The target was an NAD(P)-binding domain-containing protein from the Terrabacteria group. Its site combined an exposed strand edge with a largely hydrophobic surface formed by the sheet and a neighbouring helix.

Target sequence: MARLRVAVLGLGEAGSAIAQDLLLAGAEVVGFDPVPEKTVPGLLRAQSEAEAAEGASLVLSVNWARVAREVAEKVAPVLRPGQVYADLLSTRQNWGPPL

Starting minibinder, 94 residues: MRVVRITVKPEDDHIEFLIEQDGETLYIRHYPNEGGKPVVEDEDGNKVKVSPAILAIVALIDVLLGRISDNSEANIEAIEEVIELLEEALEEEQ

The two are predicted to dock like this:
């Protein structure tokens, strides 16, 4: 059985907690945050949002407001059919265009 | 098939998931105080079905957000169970 691979974009307090829970639950997690020191134990750290998203079945953006829109714009071109992109924290303030 | 986009929209008495796929928008609403199953509707308010994978992803996001906000008593085992359901659903969609 192939392990679920999840990309977590944004490793602030919420994103790192989500990544940690996913790792403890047995998923493979690839993360990215522009602050290089932000990581969690067991996380595979990519070099960019797009790199983290490639190959993941599920991409979670855990970023507020304008950052979330910018991340979506960076990731949209590399998303492929079958991937799901979910924006967890920008809901009321940053409704980006449809993909 | 195009990419599926999910946006989480917390409201006062429920969480709404806005699902964008193939130029359509679907709404999944989960009312925590009413228990039970989420309600899935299209833009016209008709009840519709979504794939098991999308439901599993919505359930996973709900549990993950509940844990970080202390709105849920779910533990890591609950997340494990939802991940297993999602993995099975993704295999069936291949």
């Amino acid at each position: 059985m192939a392990r679920l691979r999840v990309a977590v974009l944004g490793l602030g307090e919420a994103g790192s907690a989500i990544a940690q829970d996913l790792l403890l639950a047995g998923a493979e997690v690839v993360g990215f945050d522009p602050v290089p020191e932000k990581t969690v134990p067991g996380l595979l750290r990519a070099q960019s949002e797009a790199e983290a998203a490639e190959g993941a079945s599920l991409v979670l953006s855990v970023n507020w407001a304008r950052v979330a829109r910018e991340v979506a714009e960076k990731v949209a071109p590399v998303l492929r059919p079958g991937q799901v992109y979910a924006d967890l924290l920008s809901t009321r303030q940053n409704w980006g265009p449809p993909l | 098939m195009r990419v599926v986009r999910i946006t989480v929209k917390p409201e006062d008495d429920h969480i709404e998931f806005l699902i964008e796929q193939d130029g359509e928008t679907l709404y999944i609403r989960h009312y925590p105080n009413e228990g039970g199953k989420p309600v899935v509707e299209d833009e016209d308010g008709n009840k519709v079905k979504v794939s098991p994978a999308i439901l599993a992803i919505v359930a996973l996001i709900d549990v993950l957000l509940g844990r970080i906000s202390d709105n849920s008593e779910a533990n890591i085992e609950a997340i494990e169970e939802v991940i297993e359901l999602l993995e099975e659903a993704l295999e069936e969609e291949q």

All structures and binding changes described here were computed, not measured. Each mutant was built on the best design so far, called the current lead, and every swap was in the binder.

The first mutant, L64F with L86F, was predicted to reduce affinity sharply. Binder F64, in the first helix, still met target I18 and L22, and binder F86, in the second, still met target L4. However, binder L65 lost target L88, suggesting that the added bulk disturbed nearby packing.

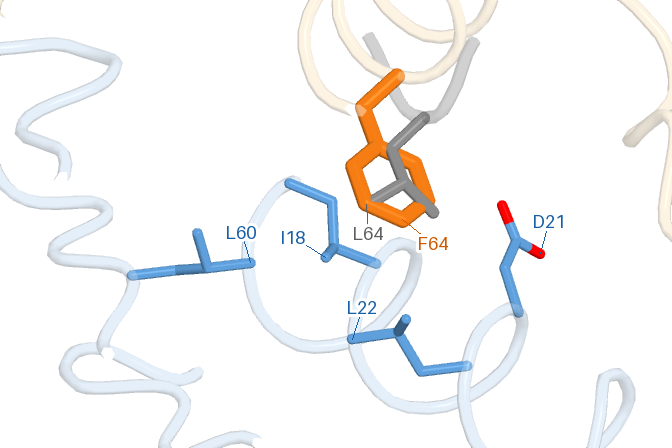
L64F beside target I18, D21, L22 and L60, with the old side chain gray, the new one orange and target residues blue. Dashes in these pictures mark polar contacts in a single prediction; only those that persist from model to model count as bonds in the text.

R2N with E91N was likely neutral for binding, and was not kept. Binder N2 settled against target P81, which the arginine had only grazed, while binder position 91 gave up a faint contact with target M1. Neither original side chain seemed to contribute much.

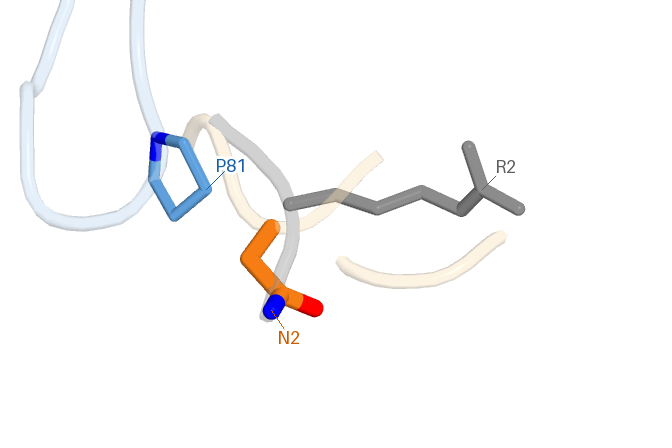
R2N beside target P81.

The L60I and R67F swaps greatly reduced predicted affinity. In the binder's first helix, I60 no longer reached target L22, and F67 could not replace arginine's salt bridge to target D21. Either loss could have mattered.

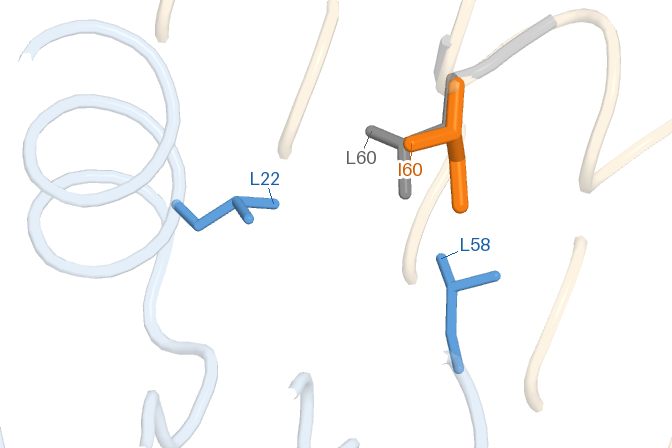
L60I beside target L22 and L58.

Next, H14Y with E80R raised predicted binding, and this mutant became the current lead. Binder R80 kept the glutamate's contact with target A25 and added a hydrogen bond to the backbone of target L24, as a long, hydrogen-donating side chain can. Binder loop position 14 had no stable target contact before or after, so the new bond was a plausible explanation, although neither swap was tested alone.

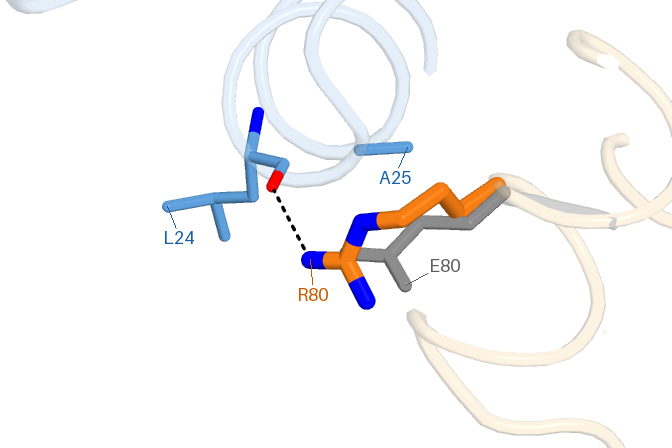
E80R beside target L24 and A25.

With V8P and I76K in place, the modelled binder fell far short of the current lead. Binder V8 had made backbone hydrogen bonds to target D87 and T91; proline, which lacks an amide hydrogen, made neither and rested against target W95. Binder K76 lost isoleucine's contacts with target L24 and A25 and only skimmed D21. The pose shifted and the strand pairing rearranged.

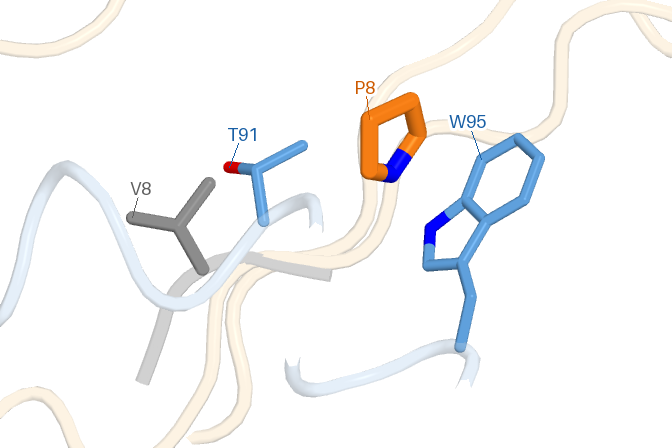
V8P beside target T91 and W95, with the old binder laid onto the new pose.

For I61F with L86W, predicted binding went steeply downward. Binder I61 had nestled against target L60 and L88, and binder L86 against target L4. The rings may have been too large, but no reliable pose emerged to show their contacts.

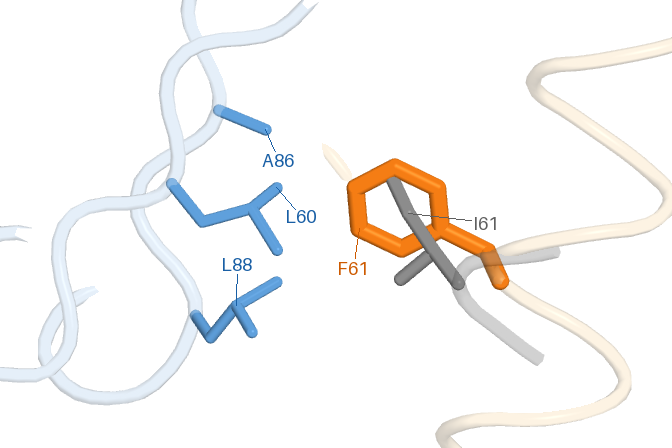
I61F beside target L60, A86 and L88.

The mutant carrying I6F and L64F was computed to have much lower affinity. Both positions kept their partners: target V84 through D87 for the binder's strand residue F6, and target I18 and L22 for its F64. Yet the pose moved, separating binder I57 from target L58 and binder L60 from target L22. Bulk could apparently preserve local contacts while spoiling others.

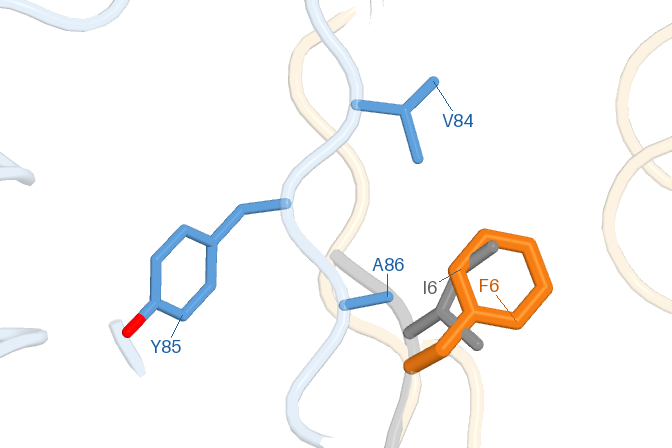
I6F beside target V84, Y85 and A86.

L65Y with I79F was expected to be highly detrimental to binding. Binder L65 had lain against target L88 and W95, and binder I79 against target D21 and A25. The mutant could not be placed with confidence, so crowding remained only a guess.

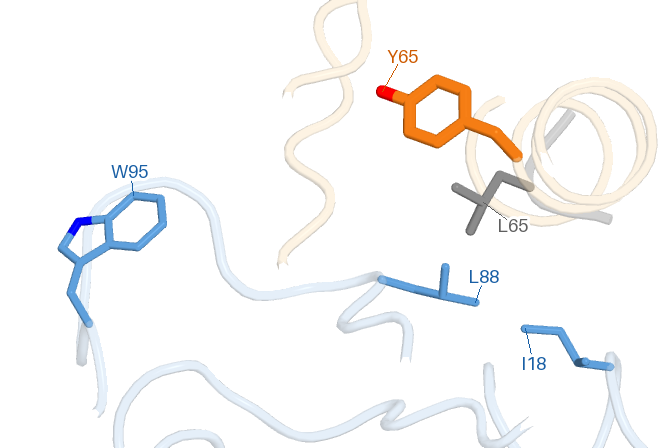
L65Y beside target I18, L88 and W95.

The I61F and I68L swaps cut predicted affinity severely. Binder F61 traded target L88 for A86, while binder L68 added target A17 to A14 and I18. Elsewhere, contacts with target L22, L58 and T91 were lost, perhaps because the first helix sat less snugly.

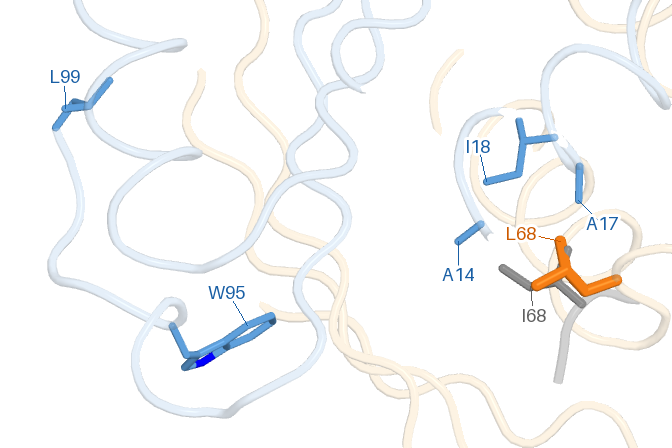
I68L beside target A14, A17, I18, W95 and L99.

Then I57V with L65A lowered predicted binding. In the binder's first helix, V57 retained target L58 and V84, but A65 kept only target W95 and lost L88. Shorter side chains probably left this hydrophobic surface less well covered.

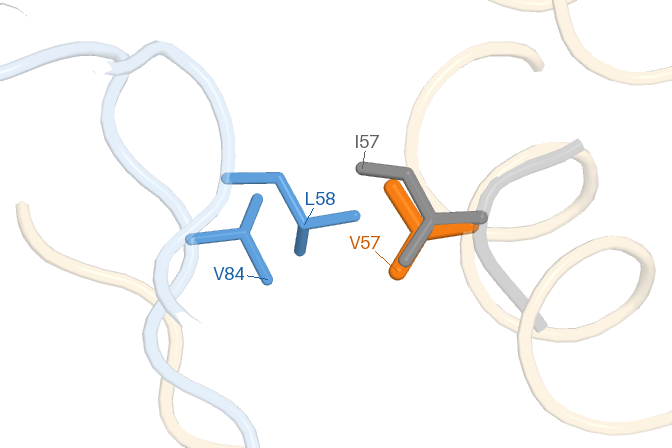
I57V beside target L58 and V84.

Carrying P10N and E91Q, the binder was predicted to underperform the current lead. Its strand residue P10 had touched target R92, and its helical E91 had touched target M1; neither replacement held a contact. The salt bridge to target D21 also disappeared. Since an amide at binder position 91 had been tolerated earlier, suspicion fell tentatively on losing the rigid proline.

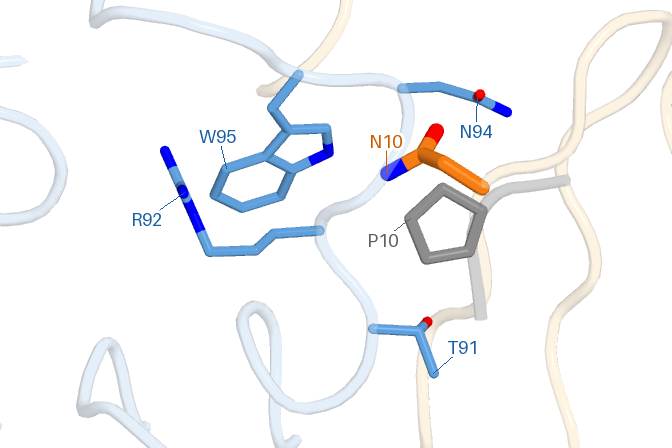
P10N beside target T91, R92, N94 and W95.

For I68V with E87Y, computed binding pointed sharply downward. The shorter binder V68 kept target I18 but lost A14. Binder Y87 leaned on target R3, giving up glutamate's packing and backbone hydrogen bond with target L4. The pose shifted, possibly because both helices had lost a foothold.

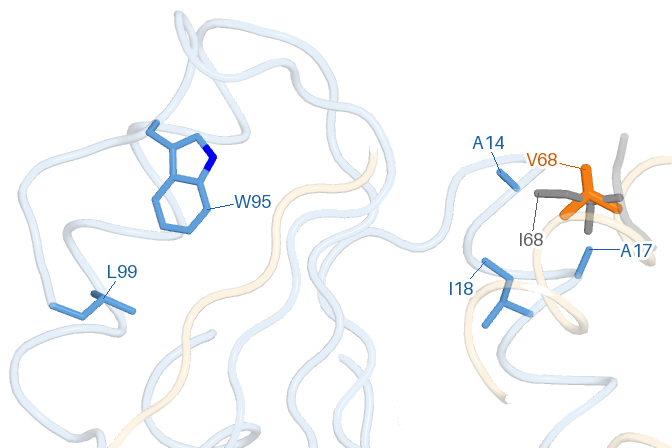
I68V beside target A14, A17 and I18.

The I68Y and L86F mutant was predicted to be strongly affinity-reducing. Binder Y68 kept target A14 and I18 and also reached A17, P98 and L99, while binder F86 stayed on target L4. The wider reach apparently did not offset losses in the binder's first helix, where L60 left target L22, I61 left target L60, and R67 lost its salt bridge.

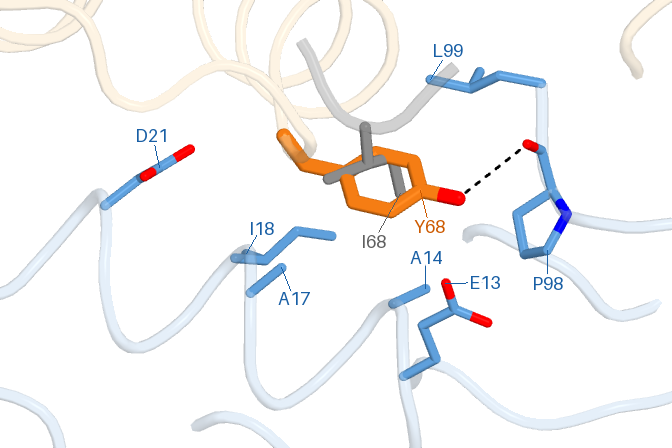
I68Y beside target A14, A17, I18, P98 and L99.

I68A with R80K was, by prediction, detrimental to binding. Binder A68 only brushed the target helix where isoleucine had fitted against A14 and I18. Binder K80 kept target A25 but lacked the hydrogen bond to target L24, hinting that positive charge alone might not replace arginine.

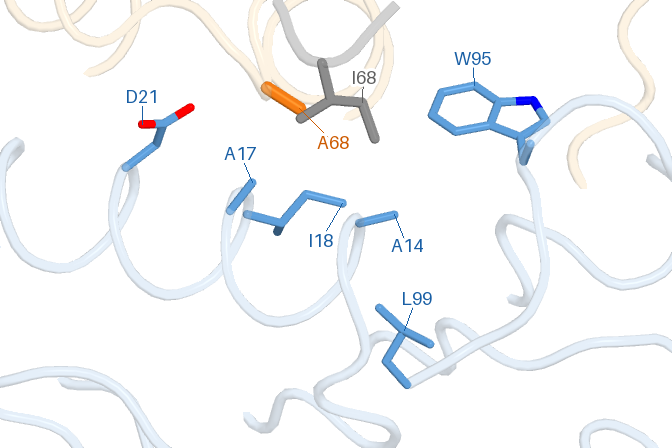
I68A beside target A14, A17, I18 and D21.

The I61V and V63F swaps reduced modelled affinity. Binder V61, one carbon smaller, held target L88 but lost target L60, while binder position 63 had no lasting target contact in either form. Binder I68 also came away from target A14 and I18, consistent with a more loosely seated first helix.

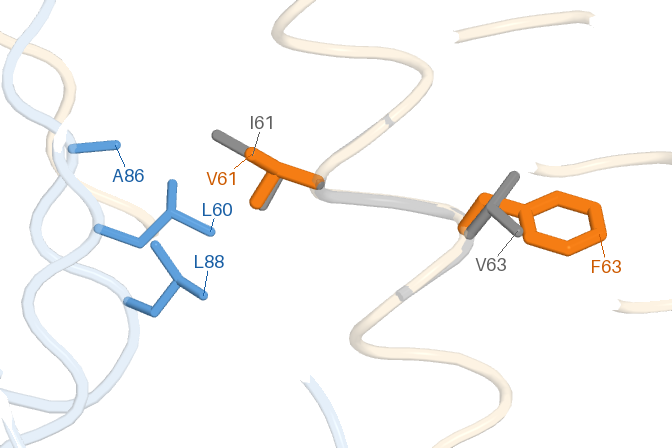
I61V and V63F with target L60, A86 and L88.

Together, L60F and L64T lowered predicted binding greatly. Binder F60 extended from target L22 to L4 and L58, but the small, polar binder T64 scarcely reached leucine's former partners, target I18 and L22. Binder I57, I61 and L65 also lost contacts, suggesting disruption along the helix's hydrophobic face.

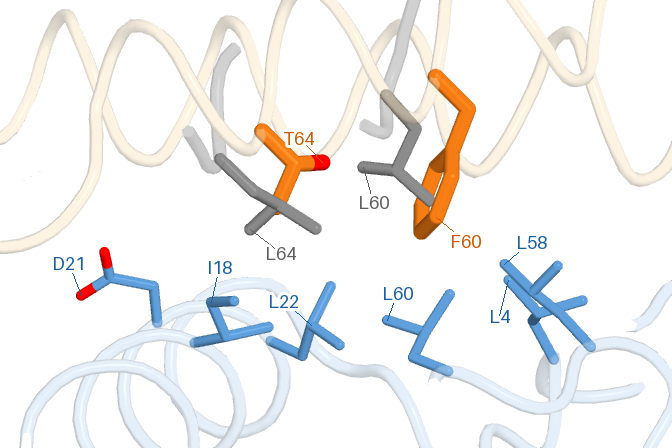
L60F and L64T beside target L4, I18, L22 and L58.

With I79R and L86A in place, the modelled binder trailed the current lead by a wide margin. Binder R79 gained a salt bridge to target D21 but lost target A25, and binder I76 lost both those partners. Binder A86 no longer reached target L4. The new charge pair seemingly could not repay the lost packing.

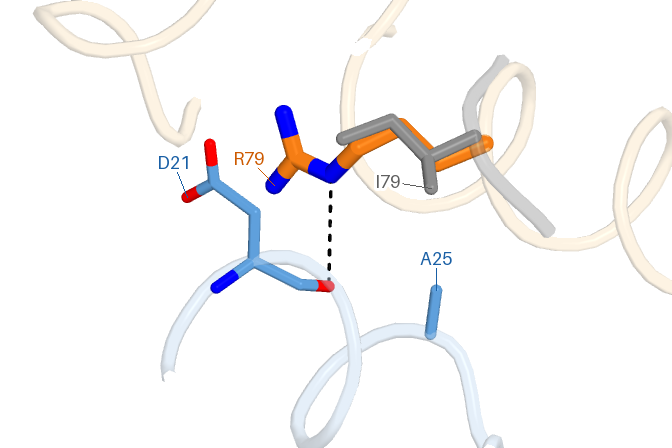
I79R beside target D21 and A25.

For M1N with L86I, predicted binding moved upward, and both swaps were carried forward. Binder N1 only grazed target P81, much as methionine had. Binder I86 kept leucine's contact with target L4, and neighbouring binder E87 gained target R3. A subtly better fit was possible, but the contacts did not clearly explain the gain or assign it to either swap.

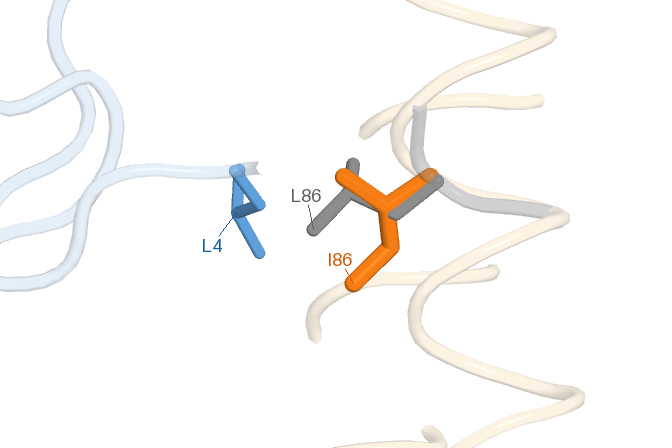
L86I beside target L4.

This last mutant was the best overall. It carried M1N, H14Y, E80R and L86I, had a confidently modelled interface, and was predicted to bind far better than the starting design.

Final sequence: NRVVRITVKPEDDYIEFLIEQDGETLYIRHYPNEGGKPVVEDEDGNKVKVSPAILAIVALIDVLLGRISDNSEANIEAIREVIELIEEALEEEQ

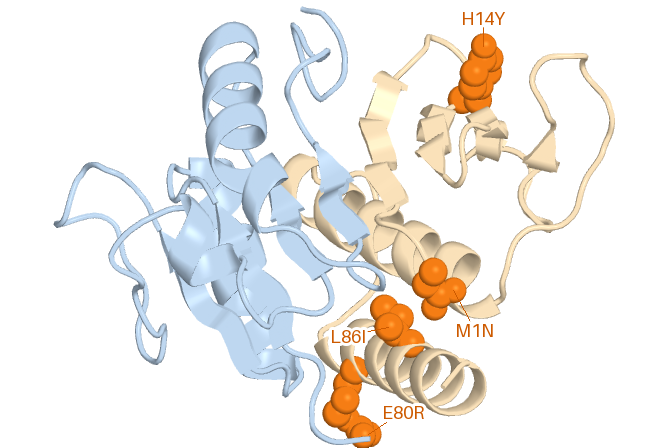
The final complex, with the target pale blue, the binder pale orange and side chains that differ from the start as orange spheres.

For this target, the predictions favored a binder strand whose V4, I6 and V8 paired with the target backbone from Q83 to D87, with binder P10 retained. They favored medium-sized aliphatic side chains at binder I57, L60, I61, L64, L65 and I68, covering target I18, L22, L58, L60 and L88, with binder R67 answering the charge of target D21. In the binder's second helix, they favored isoleucines at 76, 79, 83 and 86 against target A25 and L4, glutamate at 87 to bond with the target backbone, and arginine at 80, though R80 and I86 each arrived with a second swap.

Judging from paired swaps, the changes to avoid were aromatic rings at the aliphatic positions, shortened or polar replacements there, and proline among the hydrogen-bonded strand residues. New contacts were not enough when the existing packing gave way.